# Mutating a nanobody against acyl carrier protein

The target is acyl carrier protein from Alphaproteobacteria: MASVEEEIYDIVSDKADVPREKLEREARLDDLEIESLDIVEIIFAIEEKFDIQIPYNANDQEMEFETVGHVVDAVKKVIEEQT

The starting nanobody, numbered sequentially along its chain: QVQLVESGGGLVQPGGSLRLSCAASGFSDDDYSGYIMGWFRQAPGQGLEAVAAIDGDGGSTYYADSVKGRFTISRDNSKNTLYLQMNSLRAEDTAVYYCAALDLSGGKFRIYFDYWGQGTLVTVSS

Computed backbone of the complex, before any changes:
Amino acid sequence: MASVEEEIYDIVSDKADVPREKLEREARLDDLEIESLDIVEIIFAIEEKFDIQIPYNANDQEMEFETVGHVVDAVKKVIEEQT
Amino acid sequence: QVQLVESGGGLVQPGGSLRLSCAASGFSDDDYSGYIMGWFRQAPGQGLEAVAAIDGDGGSTYYADSVKGRFTISRDNSKNTLYLQMNSLRAEDTAVYYCAALDLSGGKFRIYFDYWGQGTLVTVSS
């Protein structure tokens, strides 16, 4: 059974075409050559995988992600709050 | 200021079709093509659900699994307009539909959209 973190890595690898072995918490998004459009597709896939709603409107949240670990932690928090 | 105004909602029977439009204004000549545009929806008593998104030049599109094969997102950058063609509508598609814009410039990763419309109601009912 894959952990939430591992499932997020699988989604990122699939949607952004990043080698799975490059994905670890400390990996910088800048270094992975992930485009902003790929981030949107990744978030859509995460929402459907975990049946959650990411806060898309700017009034509720302003977040900038530097590492894969930051994305994972933000998603885990949303999952915890909504399940 | 950037403004987004949705239109085209209404009452439709199951299996029917609607085409939503989103008119964007307040952009400079090149600004609209620099945004990812998206459609979101909110059913009664629910939170926002992402429906579809399209990149600045229209070359890439993304759809929620629940609407794949039935909905088509498109944009006309000469008219600063976003569209959602909704076919084979079902009762569960009933919602207020919002268009939203995300600025591609700046190179930062973020999960929120900068501008939002006020919504247009789509009701699918016999």
């Amino acid at each position: 059974m894959a952990s939430v973190e591992e499932e997020i890595y699988d989604i990122v690898s699939d949607k952004a075409d990043v080698p799975r072995e490059k994905l670890e918490r400390e990996a910088r998004l800048d270094d992975l050559e992930i485009e902003s459009l790929d981030i949107v597709e990744i978030i859509f896939a995460i929402e459907e995988k975990f049946d959650i709603q990411i806060p898309y409107n700017a009034n509720d949240q302003e977040m900038e992600f530097e590492t894969v670990g930051h994305v994972v932690d933000a998603v885990k928090k949303v999952i915890e709050e909504q399940t | 200021q950037v403004q987004l105004v949705e239109s085209g909602g209404g009452l439709v029977q199951p299996g029917g079709s609607l085409r939503l439009s989103c008119a964007a204004s307040g952009f400079s000549d090149d600004d609209y093509s620099g945004y990812i545009m998206g459609w979101f929806r909110q059913a009664p008593g629910q939170g926002l659900e992402a429906v579809a998104a399209i990149d600045g030049d229209g070359g890439s599109t993304y759809y929620a699994d629940s609407v794949k094969g039935r909905f088509t997102i498109s944009r006309d950058n000469s008219k600063n307009t976003l569209y959602l063609q909704m076919n084979s509508l079902r009762a569960e598609d009933t919602a207020v539909y919002y268009c939203a814009a995300l600025d591609l410039s700046g190179g930062k990763f973020r999960i929120y959209f900068d501008y939002w419309g006020q919504g247009t109601l789509v009701t699918v009912s016999s």

Every structure and binding effect here is computed rather than measured.

1. Binder Tyr112, in the CDR3 loop, rests against target Ala58. What does Y112E mean for binding? Result: predicted binding is essentially unaltered. The glutamate meets target Tyr56 and Met63 instead, perhaps an even trade. The starting design remains the reference, the best so far and the base for the next step.

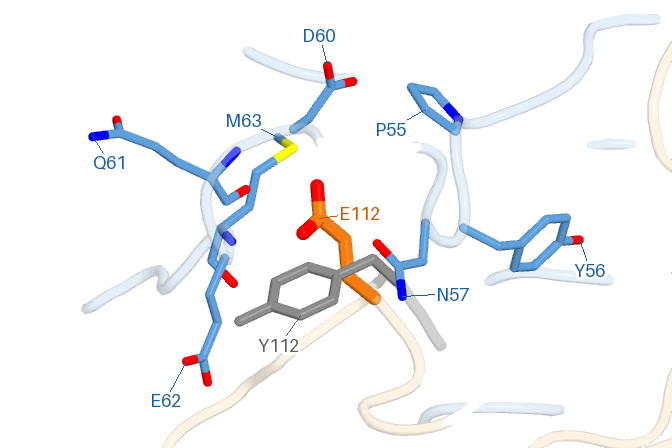
Y112E near target Tyr56 and Met63, with the old side chain gray, the new one orange and target residues blue. Only one of the repeated predictions is pictured each time, with dashes for its possible hydrogen bonds; the text follows the consensus of the predictions, so the two can differ.

2. Binder Ser60 in CDR2 grazes target Leu37, while Ile111 in CDR3 contacts target Ile43, Ile54, Met63 and Phe65. Does S60K+I111V improve, impair or maintain binding? Result: it is predicted to improve binding and becomes the reference. Lys60 leans on target Leu37 and forms a salt bridge with Asp38, while Val111 gives up only target Ile54. The charge pair is a plausible cause, though neither mutation is tested alone.

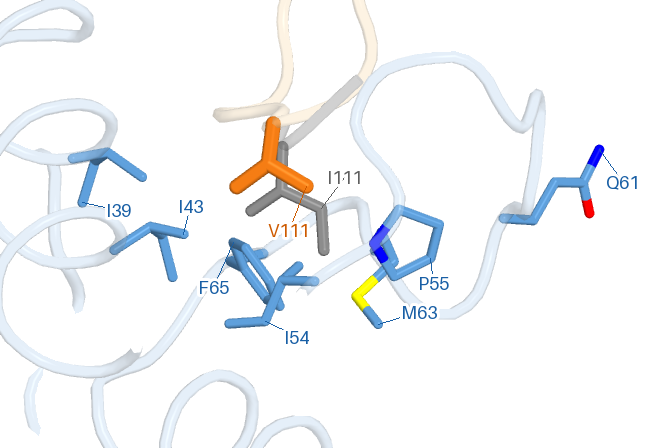
I111V among target Ile43, Ile54, Met63 and Phe65.

3. Binder Thr61 in CDR2 brushes target Leu37. In CDR3, Lys108 skims target Glu64 and Glu66, and Arg110 lies against Glu64. Is T61A+K108F+R110G beneficial, detrimental or neutral? Result: detrimental in the prediction, so it is dropped. No reliable bound arrangement emerges. Removing positive charges beside acidic target residues may be responsible.

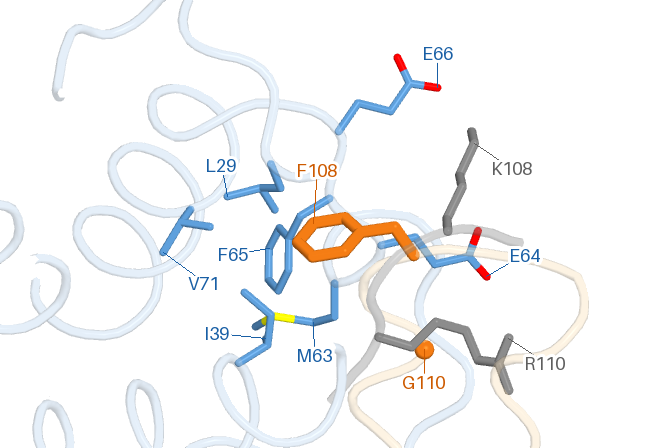
K108F and R110G, laid onto the earlier design's pose, near target Glu64, Phe65 and Glu66.

4. Binder Tyr62 in CDR2 touches target Glu41. What does Y62N do to affinity? Result: predicted affinity is about the same, and the reference stands. Asn62 reaches both Leu37 and Glu41 on the target helix, suggesting that a ring is dispensable here.

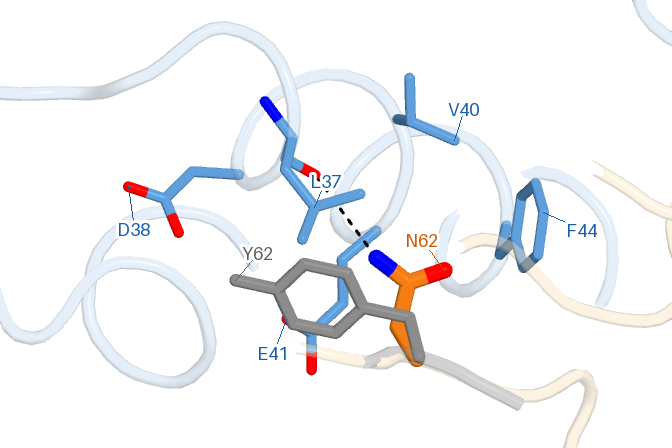
Y62N beside target Leu37, Glu41 and Phe44.

5. Binder Ile36 in CDR1 sits against target Ser36 and Leu37, and Lys60 pairs with target Asp38. How does I36T+K60Y affect binding? Result: reduced predicted binding, and the pair is discarded. The variant cannot be placed on the target with confidence. Losing the lysine's charge, the isoleucine's hydrophobic surface or both could explain the decline.

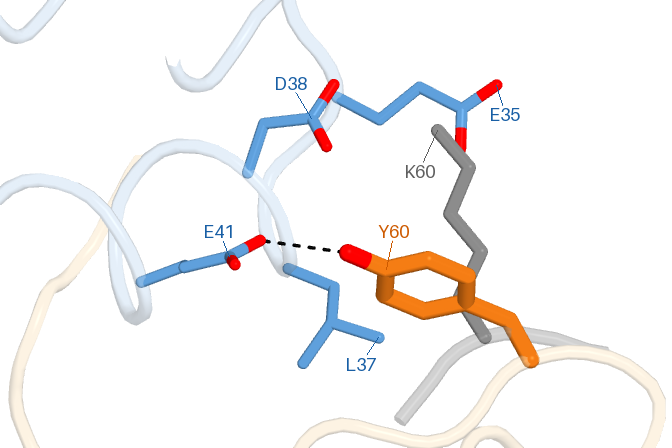
K60Y near target Glu35, Leu37, Asp38 and Glu41.

6. Binder Ile54 in CDR2 has no consistent target contact, while Val111 nestles among target Ile43, Met63 and Phe65. Is I54V+V111L likely to improve, impair or maintain binding? Result: it is expected to impair binding and is set aside. Leu111 trades target Met63 for target Ile54, and binder Phe109 loses its backbone hydrogen bond to target Phe65. Leucine's shape may shift the loop, although I54V could contribute.

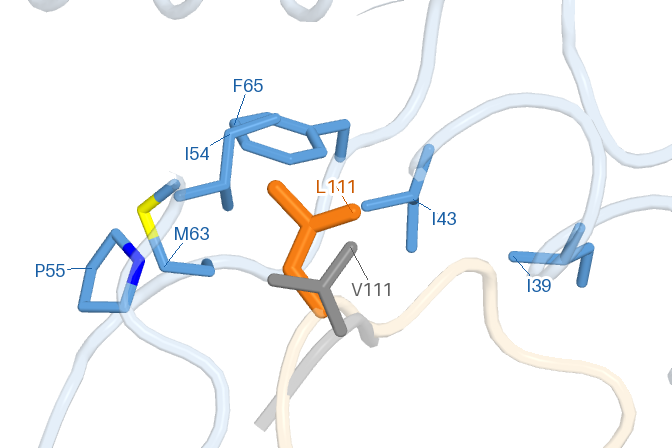
V111L among target Ile43, Ile54, Met63 and Phe65.

7. Binder Lys60 bridges to target Asp38, and Tyr112 now touches target Ala58 and hydrogen-bonds to Asn59 and Glu64. Which label fits K60R+Y112G: beneficial, detrimental or neutral? Result: neutral as modelled, so the reference stays. Arg60 forms salt bridges with target Glu35, Asp38 and Glu41. Gly112 makes little contact, but binder Phe113 gains a backbone hydrogen bond to target Ala58. Gains and losses may cancel.

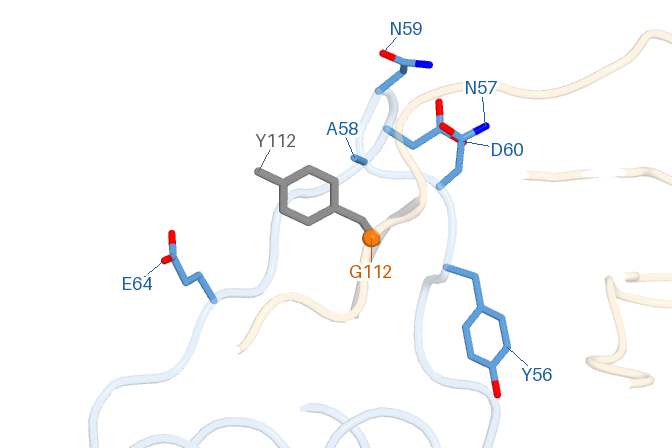
Y112G near target Ala58, Asn59 and Glu64.

8. Binder Phe109 in CDR3 is surrounded by target Leu29, Asp30, Ile34, Glu35, Ser36, Ile39 and Phe65. What happens to affinity with F109Y? Result: predicted affinity rises, making this the reference. Tyr109 keeps most of the packing and hydrogen-bonds to the target backbone at Leu29, Asp30 and Ile34. Its added hydroxyl probably satisfies polar backbone groups at the edge of an otherwise greasy pocket.

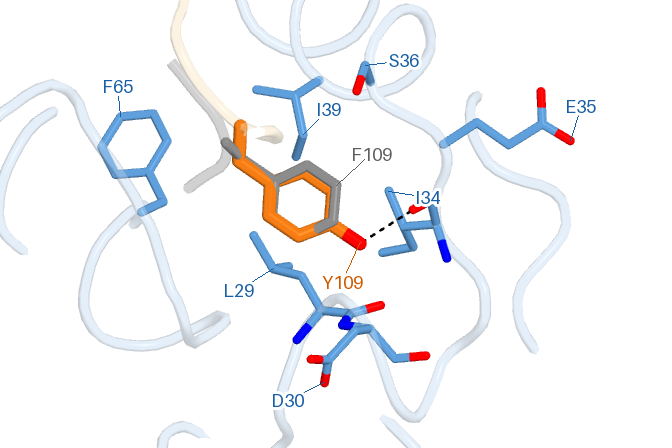
F109Y among target Leu29, Asp30, Ile34, Ile39 and Phe65.

9. Binder Tyr62 contacts target Glu41, and Val111 contacts target Ile39, Ile43, Met63 and Phe65. What is the binding consequence of Y62F+V111I? Result: little change in computed binding, and neither mutation is kept. Phe62 spreads across target Leu37, Val40, Glu41 and Phe44, while Ile111 loses target Ile39 and Met63. Better packing at one site may offset poorer packing at the other.

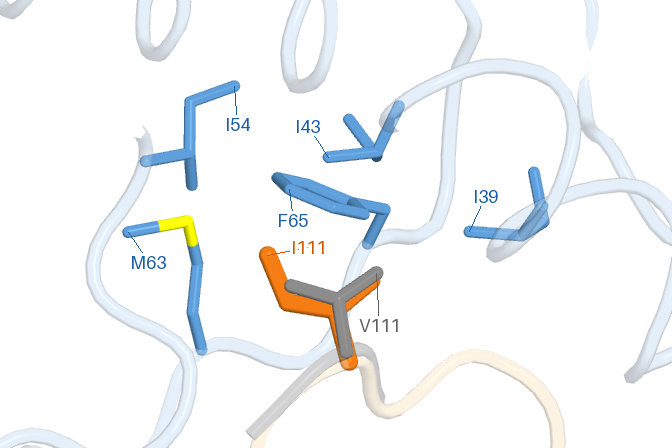
V111I beside target Ile39, Ile43, Met63 and Phe65.

10. Binder Ile36 touches target Ser36 and Leu37, and Tyr109 fills the pocket by target Leu29 and Phe65. Will I36M+Y109R improve, impair or maintain binding? Result: it is predicted to impair binding, so the reference holds. Met36 keeps the same partners. Arg109 still hydrogen-bonds to the backbone of target Ile34, but not Leu29 or Asp30. A flexible, charged chain probably fits less well than the ring, though the methionine may share the blame.

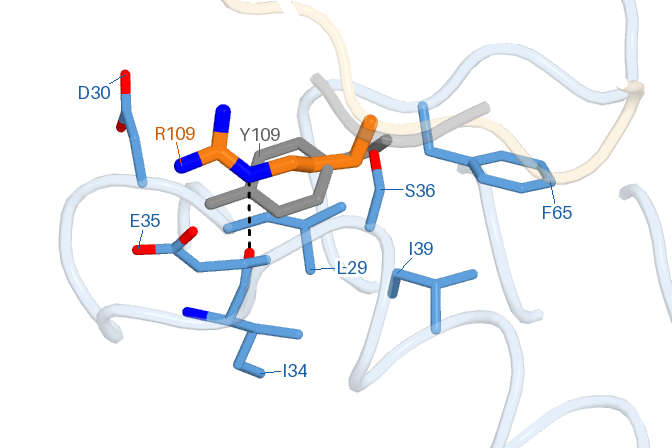
Y109R among target Leu29, Asp30, Ile34 and Glu35.

11. In the binder's CDR3, Leu104 contacts target Ser36 and Gly106 grazes target Glu64. Binder Tyr112 lies along the target stretch from Tyr56 to Met63, hydrogen-bonding to the Asp60 backbone. Is L104V+G106K+Y112G beneficial, detrimental or neutral? Result: predicted to be beneficial, and all three enter the reference. The new residues hardly reach the target, yet backbone hydrogen bonds appear from binder Val111 to target Met63 and from binder Phe113 to target Ala58. Binder Arg110 switches its salt bridge from target Glu64 to Glu62. The loop may seat better, but Y112G also featured in neutral step 7, so it cannot take sole credit.

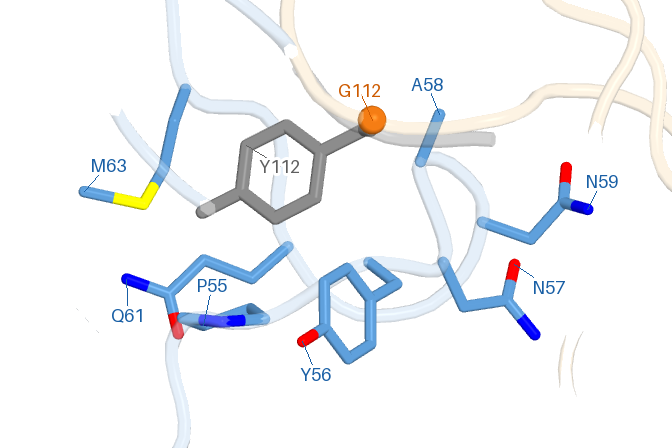
Y112G beside target Tyr56, Ala58, Asn59 and Met63.

12. Binder Ile54 just reaches target Leu37, while Tyr109 bonds to the target backbone at Leu29, Asp30 and Ile34. What does I54M+Y109R do to affinity? Result: it sharply lowers predicted affinity and is rejected. Met54 finds no lasting partner. Arg109 gains a salt bridge with target Asp30 but loses the hydrogen bonds to the Leu29 and Asp30 backbone and the packing against Phe65. Taken with step 10, this suggests that charge cannot replace tyrosine's fit, although arginine is never tested alone.

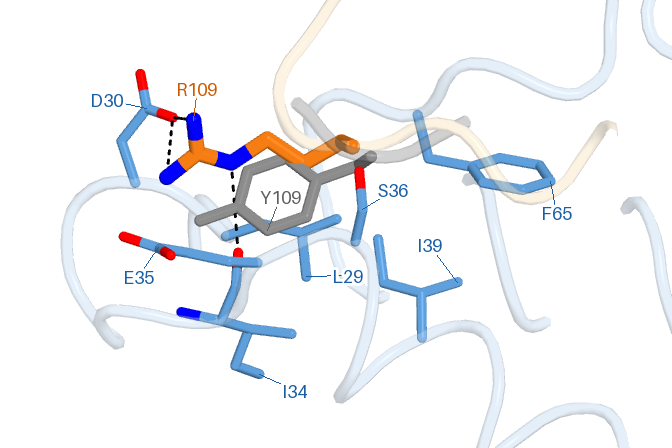
Y109R near target Leu29, Asp30, Ile39 and Phe65.

13. Binder Thr61, Val104 and Gly112 only skim the target, near Leu37, Ser36 and Met63 respectively. How does binding respond to T61A+V104P+G112T? Result: modelled binding is roughly unaltered, leaving the reference in place. Ala61 and Pro104 stay peripheral. Thr112 hydrogen-bonds to the backbone of target Met63, while binder Phe113 loses its bond to target Ala58, possibly a balanced exchange.

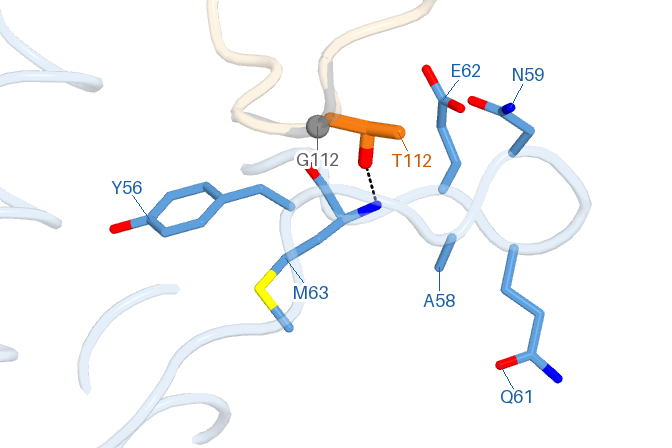
G112T near target Tyr56, Ala58 and Met63.

14. Binder Thr61 brushes target Leu37, and Tyr62 rests on target Glu41 and Phe44. Does T61A+Y62N improve, impair or maintain binding? Result: it is expected to improve binding and becomes the reference. Both positions keep their partners, while binder Ala53 gains contact with target Phe44 and binder Asp65 gains a backbone hydrogen bond to target Glu48. Each mutation appeared earlier in a neutral step, so the benefit may depend on their pairing or on the surrounding sequence.

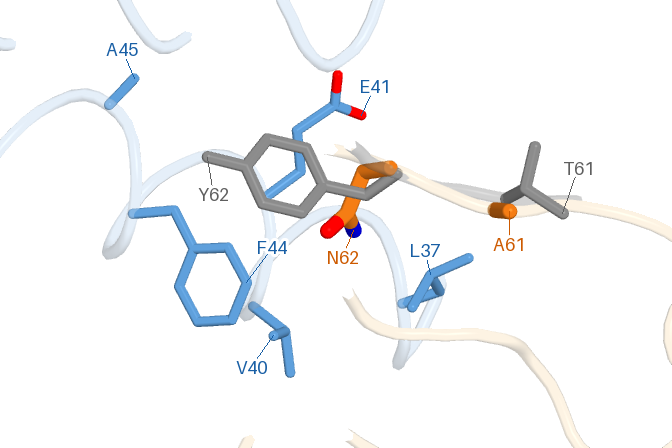
Y62N and T61A beside target Leu37, Glu41 and Phe44.

15. Binder Ser105 in CDR3 has no regular partner on the target. Is S105A beneficial, detrimental or neutral? Result: neutral by prediction, so serine stays. Alanine also makes no stable contact, which probably explains why the hydroxyl matters little.

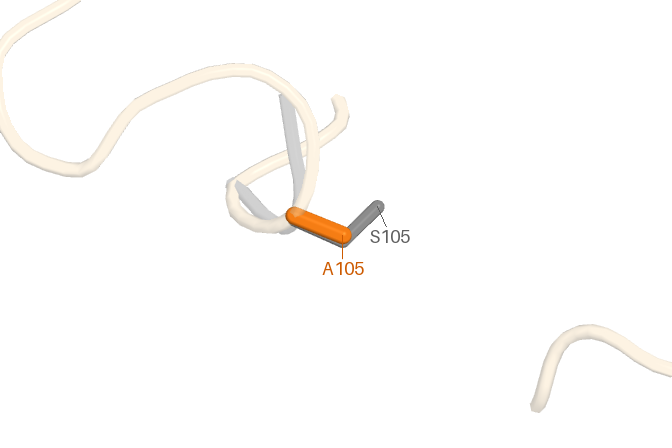
S105A, with no target residue close enough to be drawn.

16. Binder Lys60 contacts target Leu37 and Asp38, Asn62 meets target Glu41 and Phe44, and Val104 grazes target Ser36. Where does K60R+N62Y+V104P take affinity? Result: predicted affinity falls, and the reference is retained. Arg60 adds a salt bridge with target Glu41, but the contacts gained in step 14 disappear. Restoring the bulky tyrosine may undo that seating, though its effect is not isolated.

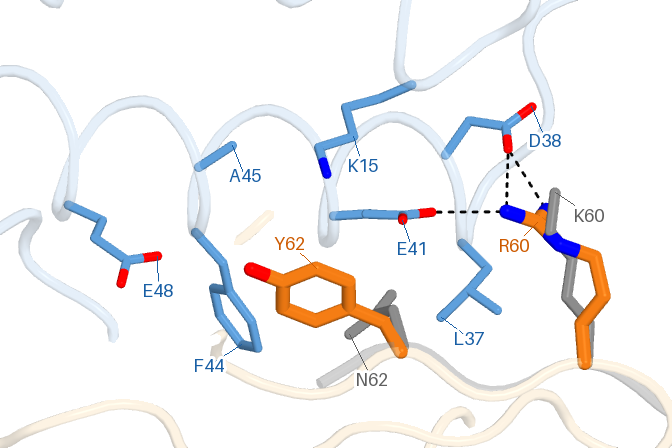
N62Y and K60R near target Leu37, Asp38, Glu41 and Phe44.

17. Binder Gly107 in CDR3 lies at the edge of target Glu64. What does G107K mean for binding? Result: enhanced predicted binding, and a new reference. Lys107 settles against that glutamate, and binder Val104 now contacts target Ser36. The lysine forms no salt bridge, so added packing and general attraction to an acidic surface are the likelier reasons.

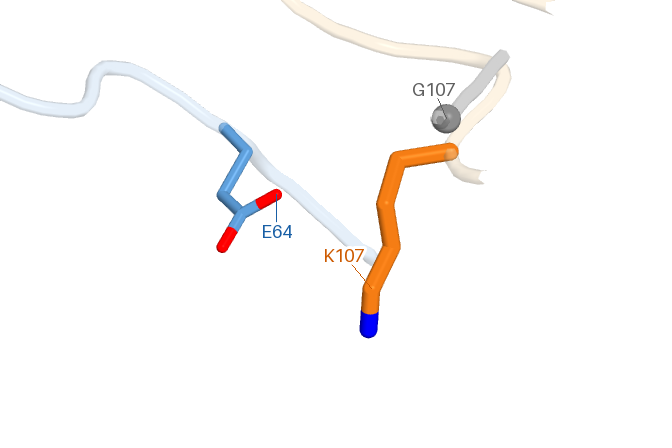
G107K beside target Glu64.

18. Binder Asn62 now hydrogen-bonds to the backbone of target Leu37, and Tyr109 to that of target Leu29, Asp30 and Ile34. Binder Val111 contacts target Ile39, Val40, Ile43, Met63 and Phe65. Does N62Y+Y109F+V111I improve, impair or maintain binding? Result: it is predicted to impair binding greatly and is dropped. Those side-chain hydrogen bonds vanish, and Ile111 trades target Ile39 for Phe44. Much of the packing survives, which points to the lost polar contacts, though the three effects cannot be separated.

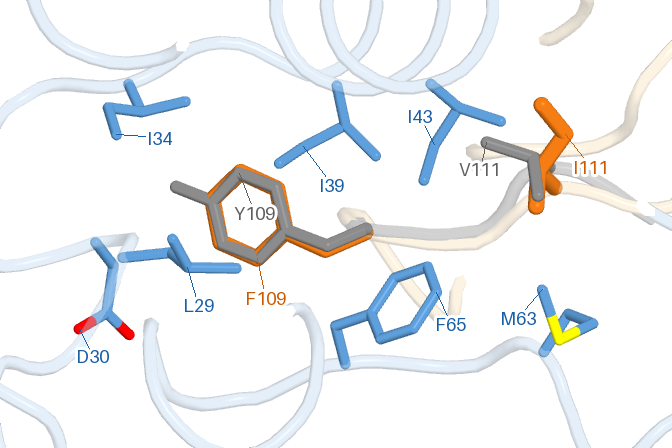
Y109F and V111I among target Leu29, Asp30, Ile34, Ile43 and Phe65.

19. Binder Ala53 in CDR2 touches target Phe44, and Asp114 in CDR3 makes a backbone hydrogen bond to target Asn59. Is A53I+D114Y beneficial, detrimental or neutral? Result: strongly detrimental as computed, so the reference stands. Ile53 reaches target Leu37, Val40 and Phe44. Tyr114 touches target Ala58 without the old hydrogen bond, and binder Trp116 loses its bond to target Asn57. Extra bulk at either site may disturb a close fit.

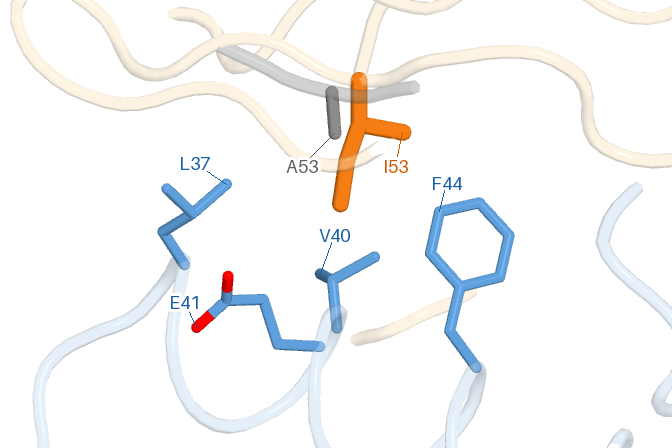
A53I against target Leu37, Val40, Glu41 and Phe44.

The best design is the reference from step 17, carrying S60K+T61A+Y62N+L104V+G106K+G107K+F109Y+I111V+Y112G. It is predicted to bind far better than the start, with a confidently modelled interface.

Its sequence: QVQLVESGGGLVQPGGSLRLSCAASGFSDDDYSGYIMGWFRQAPGQGLEAVAAIDGDGGKANYADSVKGRFTISRDNSKNTLYLQMNSLRAEDTAVYYCAALDVSKKKYRVGFDYWGQGTLVTVSS

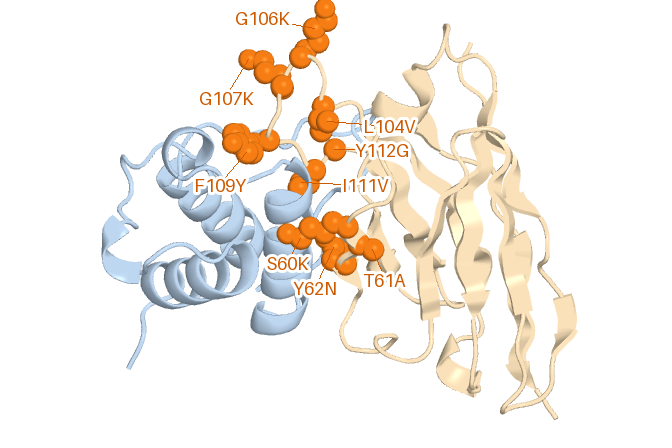
The final complex, with the target pale blue, the binder pale orange and side chains that differ from the start as orange spheres.

So what does this target want? The predictions favor a CDR3 anchored by tyrosine at binder position 109, whose ring meets hydrophobic residues while its hydroxyl reaches the target backbone. They favor a compact valine at 111, against target Ile39, Ile43, Met63 and Phe65. Binder position 112 is tolerant, and glycine there accompanies backbone pairing with target Ala58.

Along the target helix from Leu37 to Phe44, the favored binder has hydrophobic Ile36, small Ala53, and Ala61 together with polar Asn62. Positive binder residues suit the acidic surroundings: Lys60 by target Asp38, Lys107 by target Glu64 and Arg110 by target Glu62. The binder's framework residues Phe40, Ala50 and Trp116 cover target Tyr56, though alternatives are untested.

The predictions disfavor binder variants with arginine at 109, leucine at 111, added bulk at 53 and 114, or lost positive charge at 60 or at 108 and 110. Each warning comes from combined mutations, so individual blame is uncertain. Above all, they argue against gaining a salt bridge or extra packing at the cost of hydrogen bonds to the target backbone.